# Minibinder design against a GyrI-like protein

The target is a GyrI-like domain-containing protein from Bacilli.

Target sequence: MEVRIEEKDAFNIVGVTKRVPIRFEGLNAEIIELAQSITASQHDTMNCLNDLYPHQVVNASFDFDDTRFEGKGELTHMIGFITAKDNPTDELKQLHVESGTWAVFPSTGPFPQTLQDIWGMIYAEWLPESDYIVTAGPEISFTQNNNSEIKYSEIWLPVKKK

Starting binder: SEFKKIVKKYFIKLVKRVYKTEEERKELLKKIYKYYGDEDVDDYEDVFDEDIDIEDIFKIVAKELSKNEDGKLFLNFLIVAFYFGLFGV

This is the structural model for those sequences.
Amino acid sequence: MEVRIEEKDAFNIVGVTKRVPIRFEGLNAEIIELAQSITASQHDTMNCLNDLYPHQVVNASFDFDDTRFEGKGELTHMIGFITAKDNPTDELKQLHVESGTWAVFPSTGPFPQTLQDIWGMIYAEWLPESDYIVTAGPEISFTQNNNSEIKYSEIWLPVKKK
Amino acid sequence: SEFKKIVKKYFIKLVKRVYKTEEERKELLKKIYKYYGDEDVDDYEDVFDEDIDIEDIFKIVAKELSKNEDGKLFLNFLIVAFYFGLFGV
Repeated sequence: MEVRIEEKDAFNIVGVTKRVPIRFEGLNAEIIELAQSITASQHDTMNCLNDLYPHQVVNASFDFDDTRFEGKGELTHMIGFITAKDNPTDELKQLHVESGTWAVFPSTGPFPQTLQDIWGMIYAEWLPESDYIVTAGPEISFTQNNNSEIKYSEIWLPVKKK
Repeated sequence: SEFKKIVKKYFIKLVKRVYKTEEERKELLKKIYKYYGDEDVDDYEDVFDEDIDIEDIFKIVAKELSKNEDGKLFLNFLIVAFYFGLFGV
């Protein structure tokens, strides 16, 4: 498993958002509903905002409720594009992300098990042994669509040195 | 399920990191089994049997693990891995 420490300039994520409950069972219906709610107009607009890597849709999670350590509460899930541009429409939402340091975890393997395993490695092994702590930015991931069972993904975790 | 196997893998690693003695680990297991009623548990690997609901496990261990920084990291894993692992959009 690889990790890259990258300095990234400030960027926006432009897309759709939903407050979703923290759950550990089956499919998260609220997130599936959010993905299915994306209109053709919204999709066309987001695809015009593809000026920054990874030039594709990403998933981001942020604004976790303080009760998450009790297994309760909600978070904001976002499906959008990373862009240096401002949101051009009132049918989409924008999250501004400040410049900062990121731990980037690339992977190749079956979806979603590979991503779940990497998240486990990050929180159970990497973070405890590293000189880094998680900061207040969004936790981001994407998976490349390639019509294969074996997918390339990245996880982006906002960090700073202790 | 495959997700349950992954959770079990990293829970075992966390328990060994946080609870250095067999006595400490057995105390955690007693609290978990008290929630389920009456089974004597000698091994952490039995905690993740097929009949145990991950949400119930999370509720039990969150109380104990939230007392510890490494435990909070594991709780973040559960939240994030479940949500990100389901999104194929």

All structures and binding outcomes here are computed, and none is measured.

## Helix 1 and the contacts with target F69

The first mutant carries R17Y in binder helix 1. The arginine hydrogen-bonds to the backbone of target A124, rests on P128 and forms a salt bridge with E129. Predicted affinity falls. The mutant cannot be placed reliably, but tyrosine's inability to pair charges with E129 is a plausible cause.

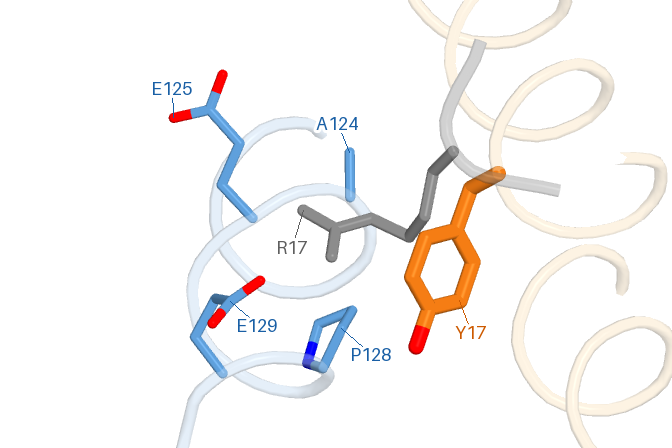
R17Y beside target A124, E125, P128 and E129, with the old side chain gray, the new one orange and target residues blue. Dashes in these pictures mark polar contacts in a single prediction; some don't hold up in repeat predictions, and the text doesn't count them.

S66D alters a helix 3 serine that only grazes target F69. The change is expected to hurt. No dependable binding arrangement emerges, though a carboxylate may be poorly tolerated beside the aromatic ring.

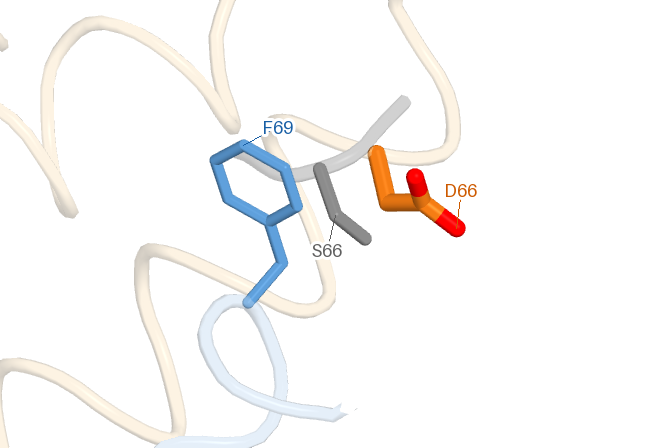
S66D near target F69, with the mutant overlaid on the earlier design's pose.

In helix 1, F3N replaces a phenylalanine lying against target Q116. This is computed to be unfavorable. The binder's placement becomes uncertain, perhaps because a small polar amide cannot supply the ring's packing surface.

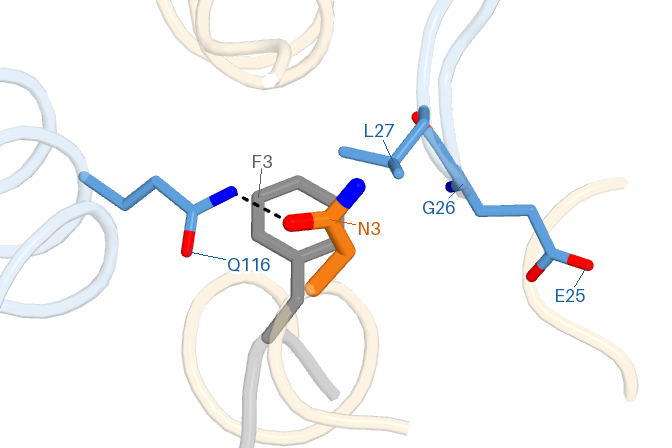
F3N with target E25, G26, L27 and Q116.

K72R exchanges one positive residue for another where helix 4 meets target F69. Predicted affinity holds about level, and the change is not kept. Arginine also lies against F69, suggesting that either long side chain serves.

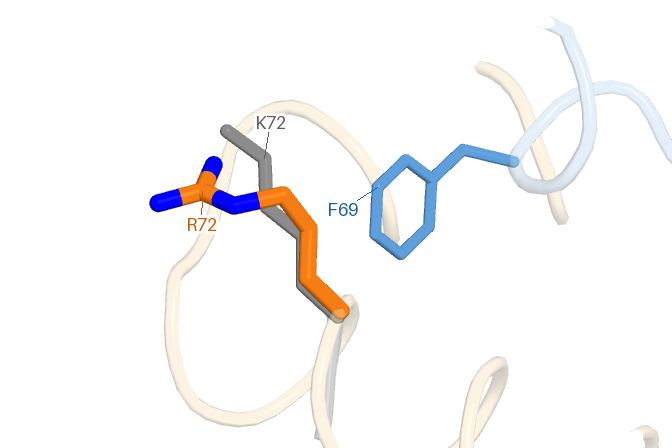
K72R beside target F69.

K13I replaces a helix 1 lysine that lies along target E125 and forms a salt bridge with it. The change is computed to be roughly neutral, so the starting sequence remains the working design. Isoleucine only brushes A124 and E125, which suggests that this salt bridge adds little.

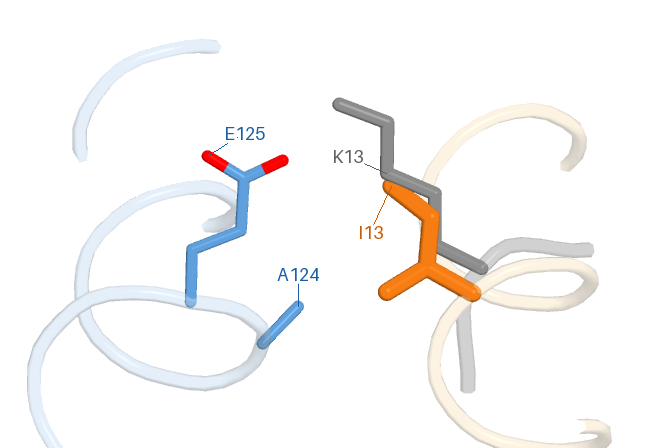
K13I beside target A124 and E125.

## The target's F24 loop and W119

F82Y adds a hydroxyl to a helix 4 ring that rests on target loop residues R23, F24, E25 and G26. Predicted affinity rises sharply, and this mutant becomes the working design. Tyrosine stays against F24 and hydrogen-bonds to the backbone of F24 and G26, probably anchoring the loop through its exposed polar groups. Elsewhere, binder Y10, F58 and D70 gain contact with target E125, F69 and P128, respectively, while binder R17 loses its salt bridge.

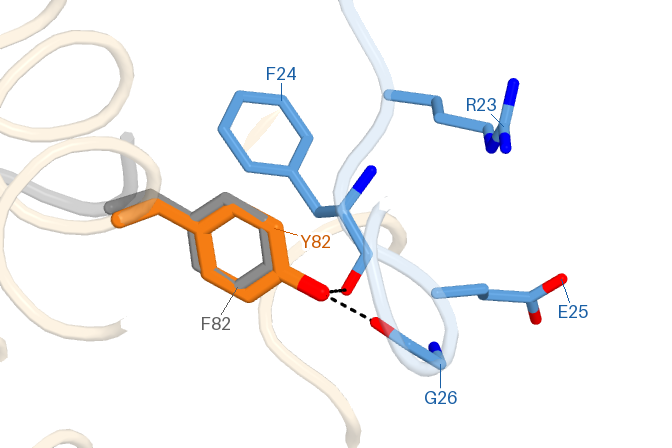
F82Y with target R23, F24, E25 and G26.

V80N puts an amide in helix 4, where valine sits against target F64 and W119. The change is computed to be unfavorable. Asparagine still touches W119 and hydrogen-bonds to target E139, but leaves F64. The new bond probably fails to repay the cost of burying a polar group among aromatic rings.

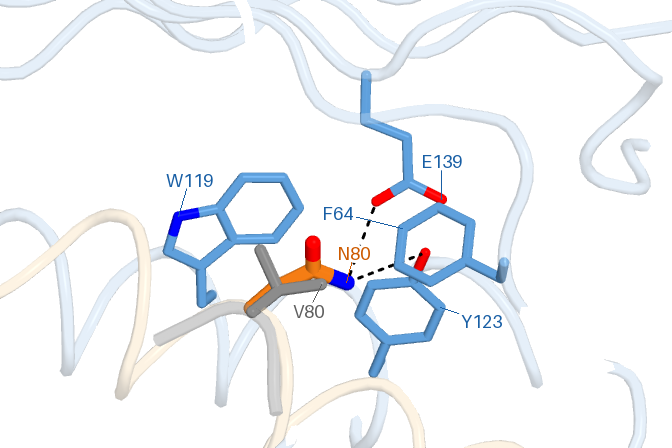
V80N among target F64, W119, Y123 and E139.

In helix 3, E55V replaces a glutamate that touches target F24 and lies near the like charge of E25. Predicted affinity falls steeply. Valine contacts both residues, but binder Y82 loses its bond to the F24 backbone, and binder V80 and A81 lose contact with target F64 and W119, respectively. A β-branched side chain, poorly suited to helices, may disturb the fit enough to outweigh any relief of repulsion.

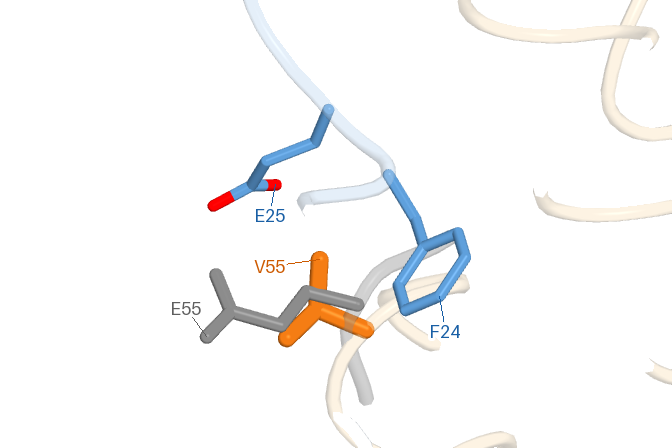
E55V beside target F24 and E25.

## Along binder helix 1

Y10R replaces a tyrosine that hydrogen-bonds to both the side chain and backbone of target D117 and lies across D117, G120, M121, A124 and E125. The change is expected to hurt badly. The complex cannot be modelled with confidence. Although arginine could pair with the nearby acids, it probably cannot reproduce the ring's fit against this target helix.

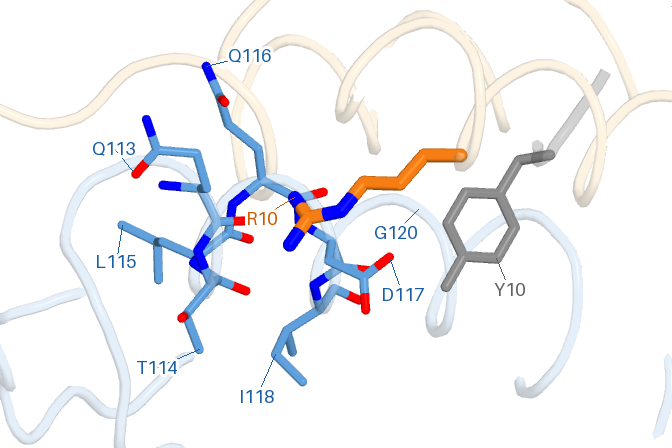
Y10R overlaid on the earlier design's pose, near target residues including Q113, Q116, D117 and G120.

K4I changes a lysine that makes no lasting contact with the target. Predicted affinity rises, and K4I joins F82Y in the working design. Isoleucine makes no steady contact either, and binder F87 loses its contacts with target N28 and I32. The contacts do not explain the gain.

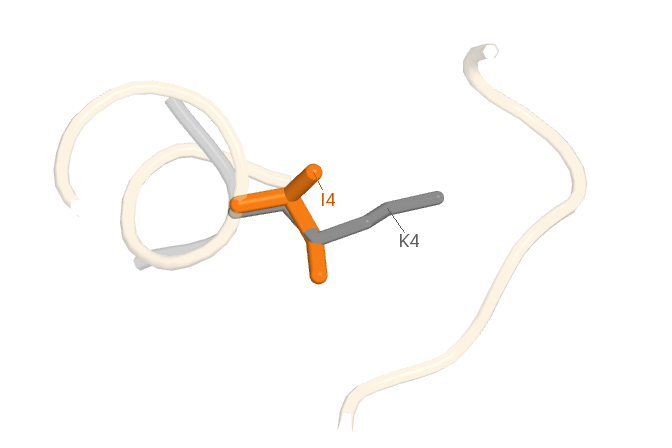
K4I, with no target residue close enough to draw.

## Helix 4 beside target I22 and F24

L78A shortens a binder leucine that only skims target F24. This is computed to be strongly unfavorable, and no trustworthy pose results. So light a contact hardly explains the loss, but leucine may support the binder's own fold.

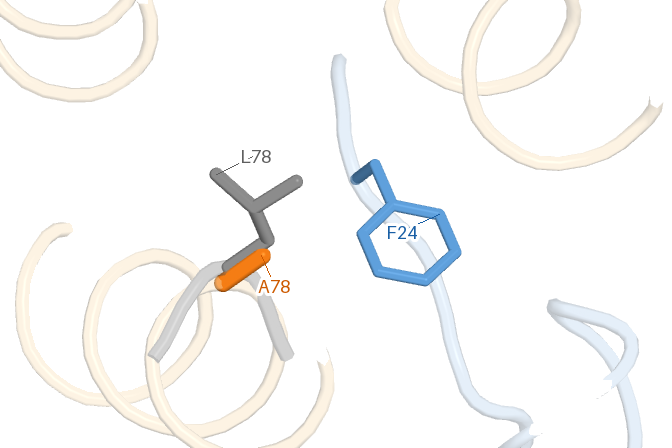
L78A near target F24.

I79V trims one carbon from a binder isoleucine nestled against target I22 and R68. Predicted affinity falls. Valine retains I22 but no longer reaches R68, so the extra length seems useful for spanning the two.

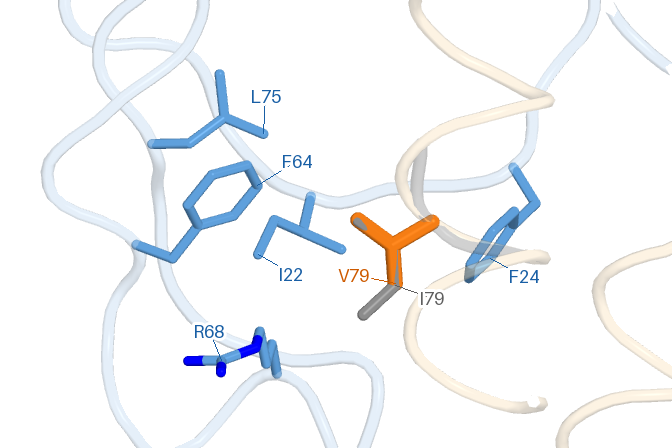
I79V with target I22, F24, F64, R68 and L75.

Y83F removes the hydroxyl from a binder tyrosine that sits among target V20, I22, N28, I31 and L75 and hydrogen-bonds to N28 and the P21 backbone. The change is expected to help and enters the working design. Phenylalanine gives up both bonds but keeps all the aliphatic neighbors, suggesting that this largely nonpolar pocket prefers a plain ring. Adjustments elsewhere may contribute: binder E55 now hydrogen-bonds to the backbone of target F24 and is no longer close to the charge of E25, and the backbone of binder A81 bonds to target Q116.

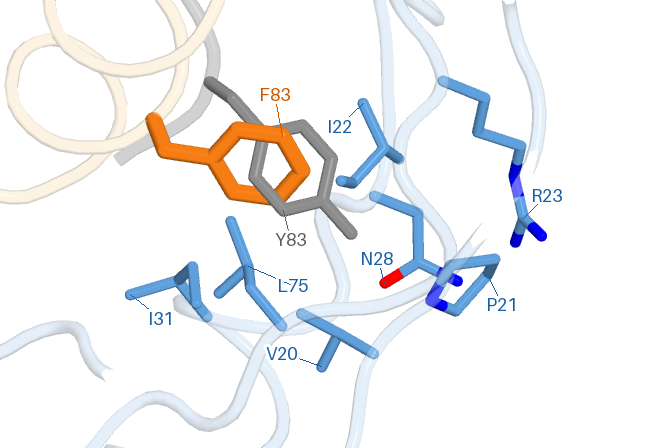
Y83F among target residues including V20, P21, I22, N28, I31 and L75.

## Contacts with target D117, Q116 and F69

Y10L puts leucine in place of the helix 1 tyrosine that bonds to target D117 and covers G120, M121, A124 and E125. Predicted affinity falls a long way, and the binding geometry is unresolved. Together with Y10R, this suggests that neither hydrophobicity nor hydrogen-bonding ability alone replaces a flat ring bearing a hydroxyl.

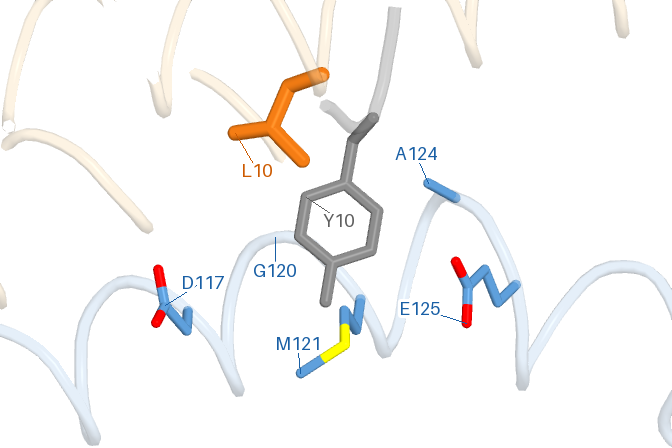
Y10L with target D117, G120, M121, A124 and E125.

A81T enlarges a helix 4 alanine that fits against target Q116 and W119 and bonds to Q116 through its backbone. The change is computed to be highly unfavorable. Threonine keeps only W119, while binder I6 loses target Q113 and D117 and binder Y10 loses E125. The branched side chain probably pushes the binder off this target helix.

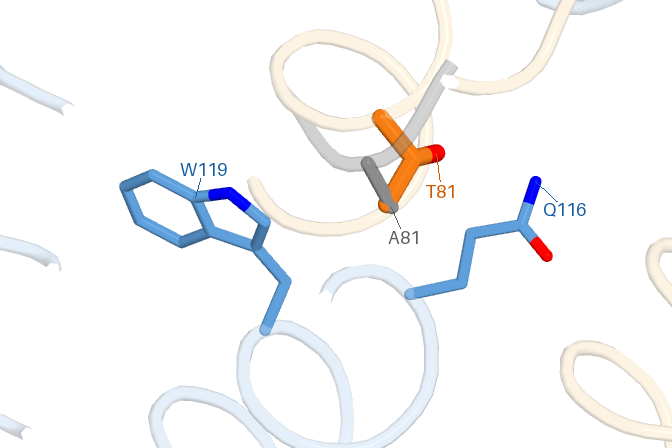
A81T beside target Q116 and W119.

L75F introduces a ring in binder helix 4, where leucine leans on target F69. This is expected to hurt greatly. The phenylalanine finds no stable target contact, and the bond between binder A81 and target Q116 disappears. The larger, more rigid side chain apparently does not fit the leucine's space.

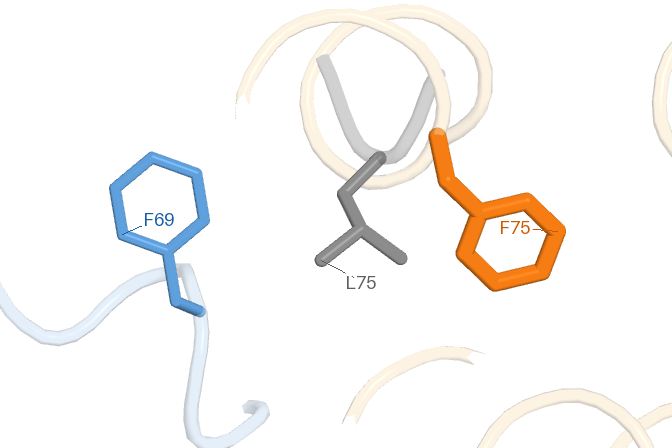
Binder L75F near target F69.

## The interface as a whole

The best design combines K4I, F82Y and Y83F. Its predicted affinity is far above that of the start, and its interface is modelled with confidence.

Final binder: SEFIKIVKKYFIKLVKRVYKTEEERKELLKKIYKYYGDEDVDDYEDVFDEDIDIEDIFKIVAKELSKNEDGKLFLNFLIVAYFFGLFGV

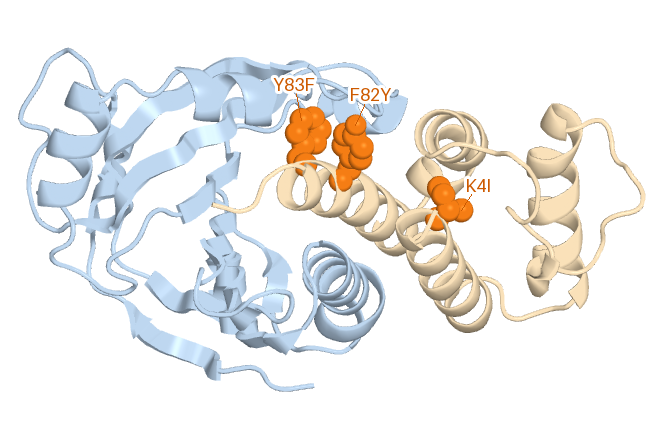
The final complex, with the target pale blue, the binder pale orange and side chains that differ from the start as orange spheres.

The predictions favor an interface carried by binder helix 4 and by Y10 in helix 1, with each aromatic matched to its surroundings. They prefer tyrosine at binder position 10, beside target D117, and phenylalanine at 83, in the pocket around target I22. At 82, against the target's F24 loop, they prefer tyrosine, although its hydrogen bonds to that loop do not persist in the final model. Binder F77 and F84 also lie against target W119, but neither is tested.

Around these rings, the predictions favor closely sized nonpolar side chains at binder L75, L78, I79, V80 and A81. They also favor I4 and retaining F3, R17, E55 and S66, while tolerating isoleucine at 13 and arginine at 72. They argue against added bulk at 75 or 81, shorter side chains at 78 or 79, a polar amide at 3 or 80, and valine at 55.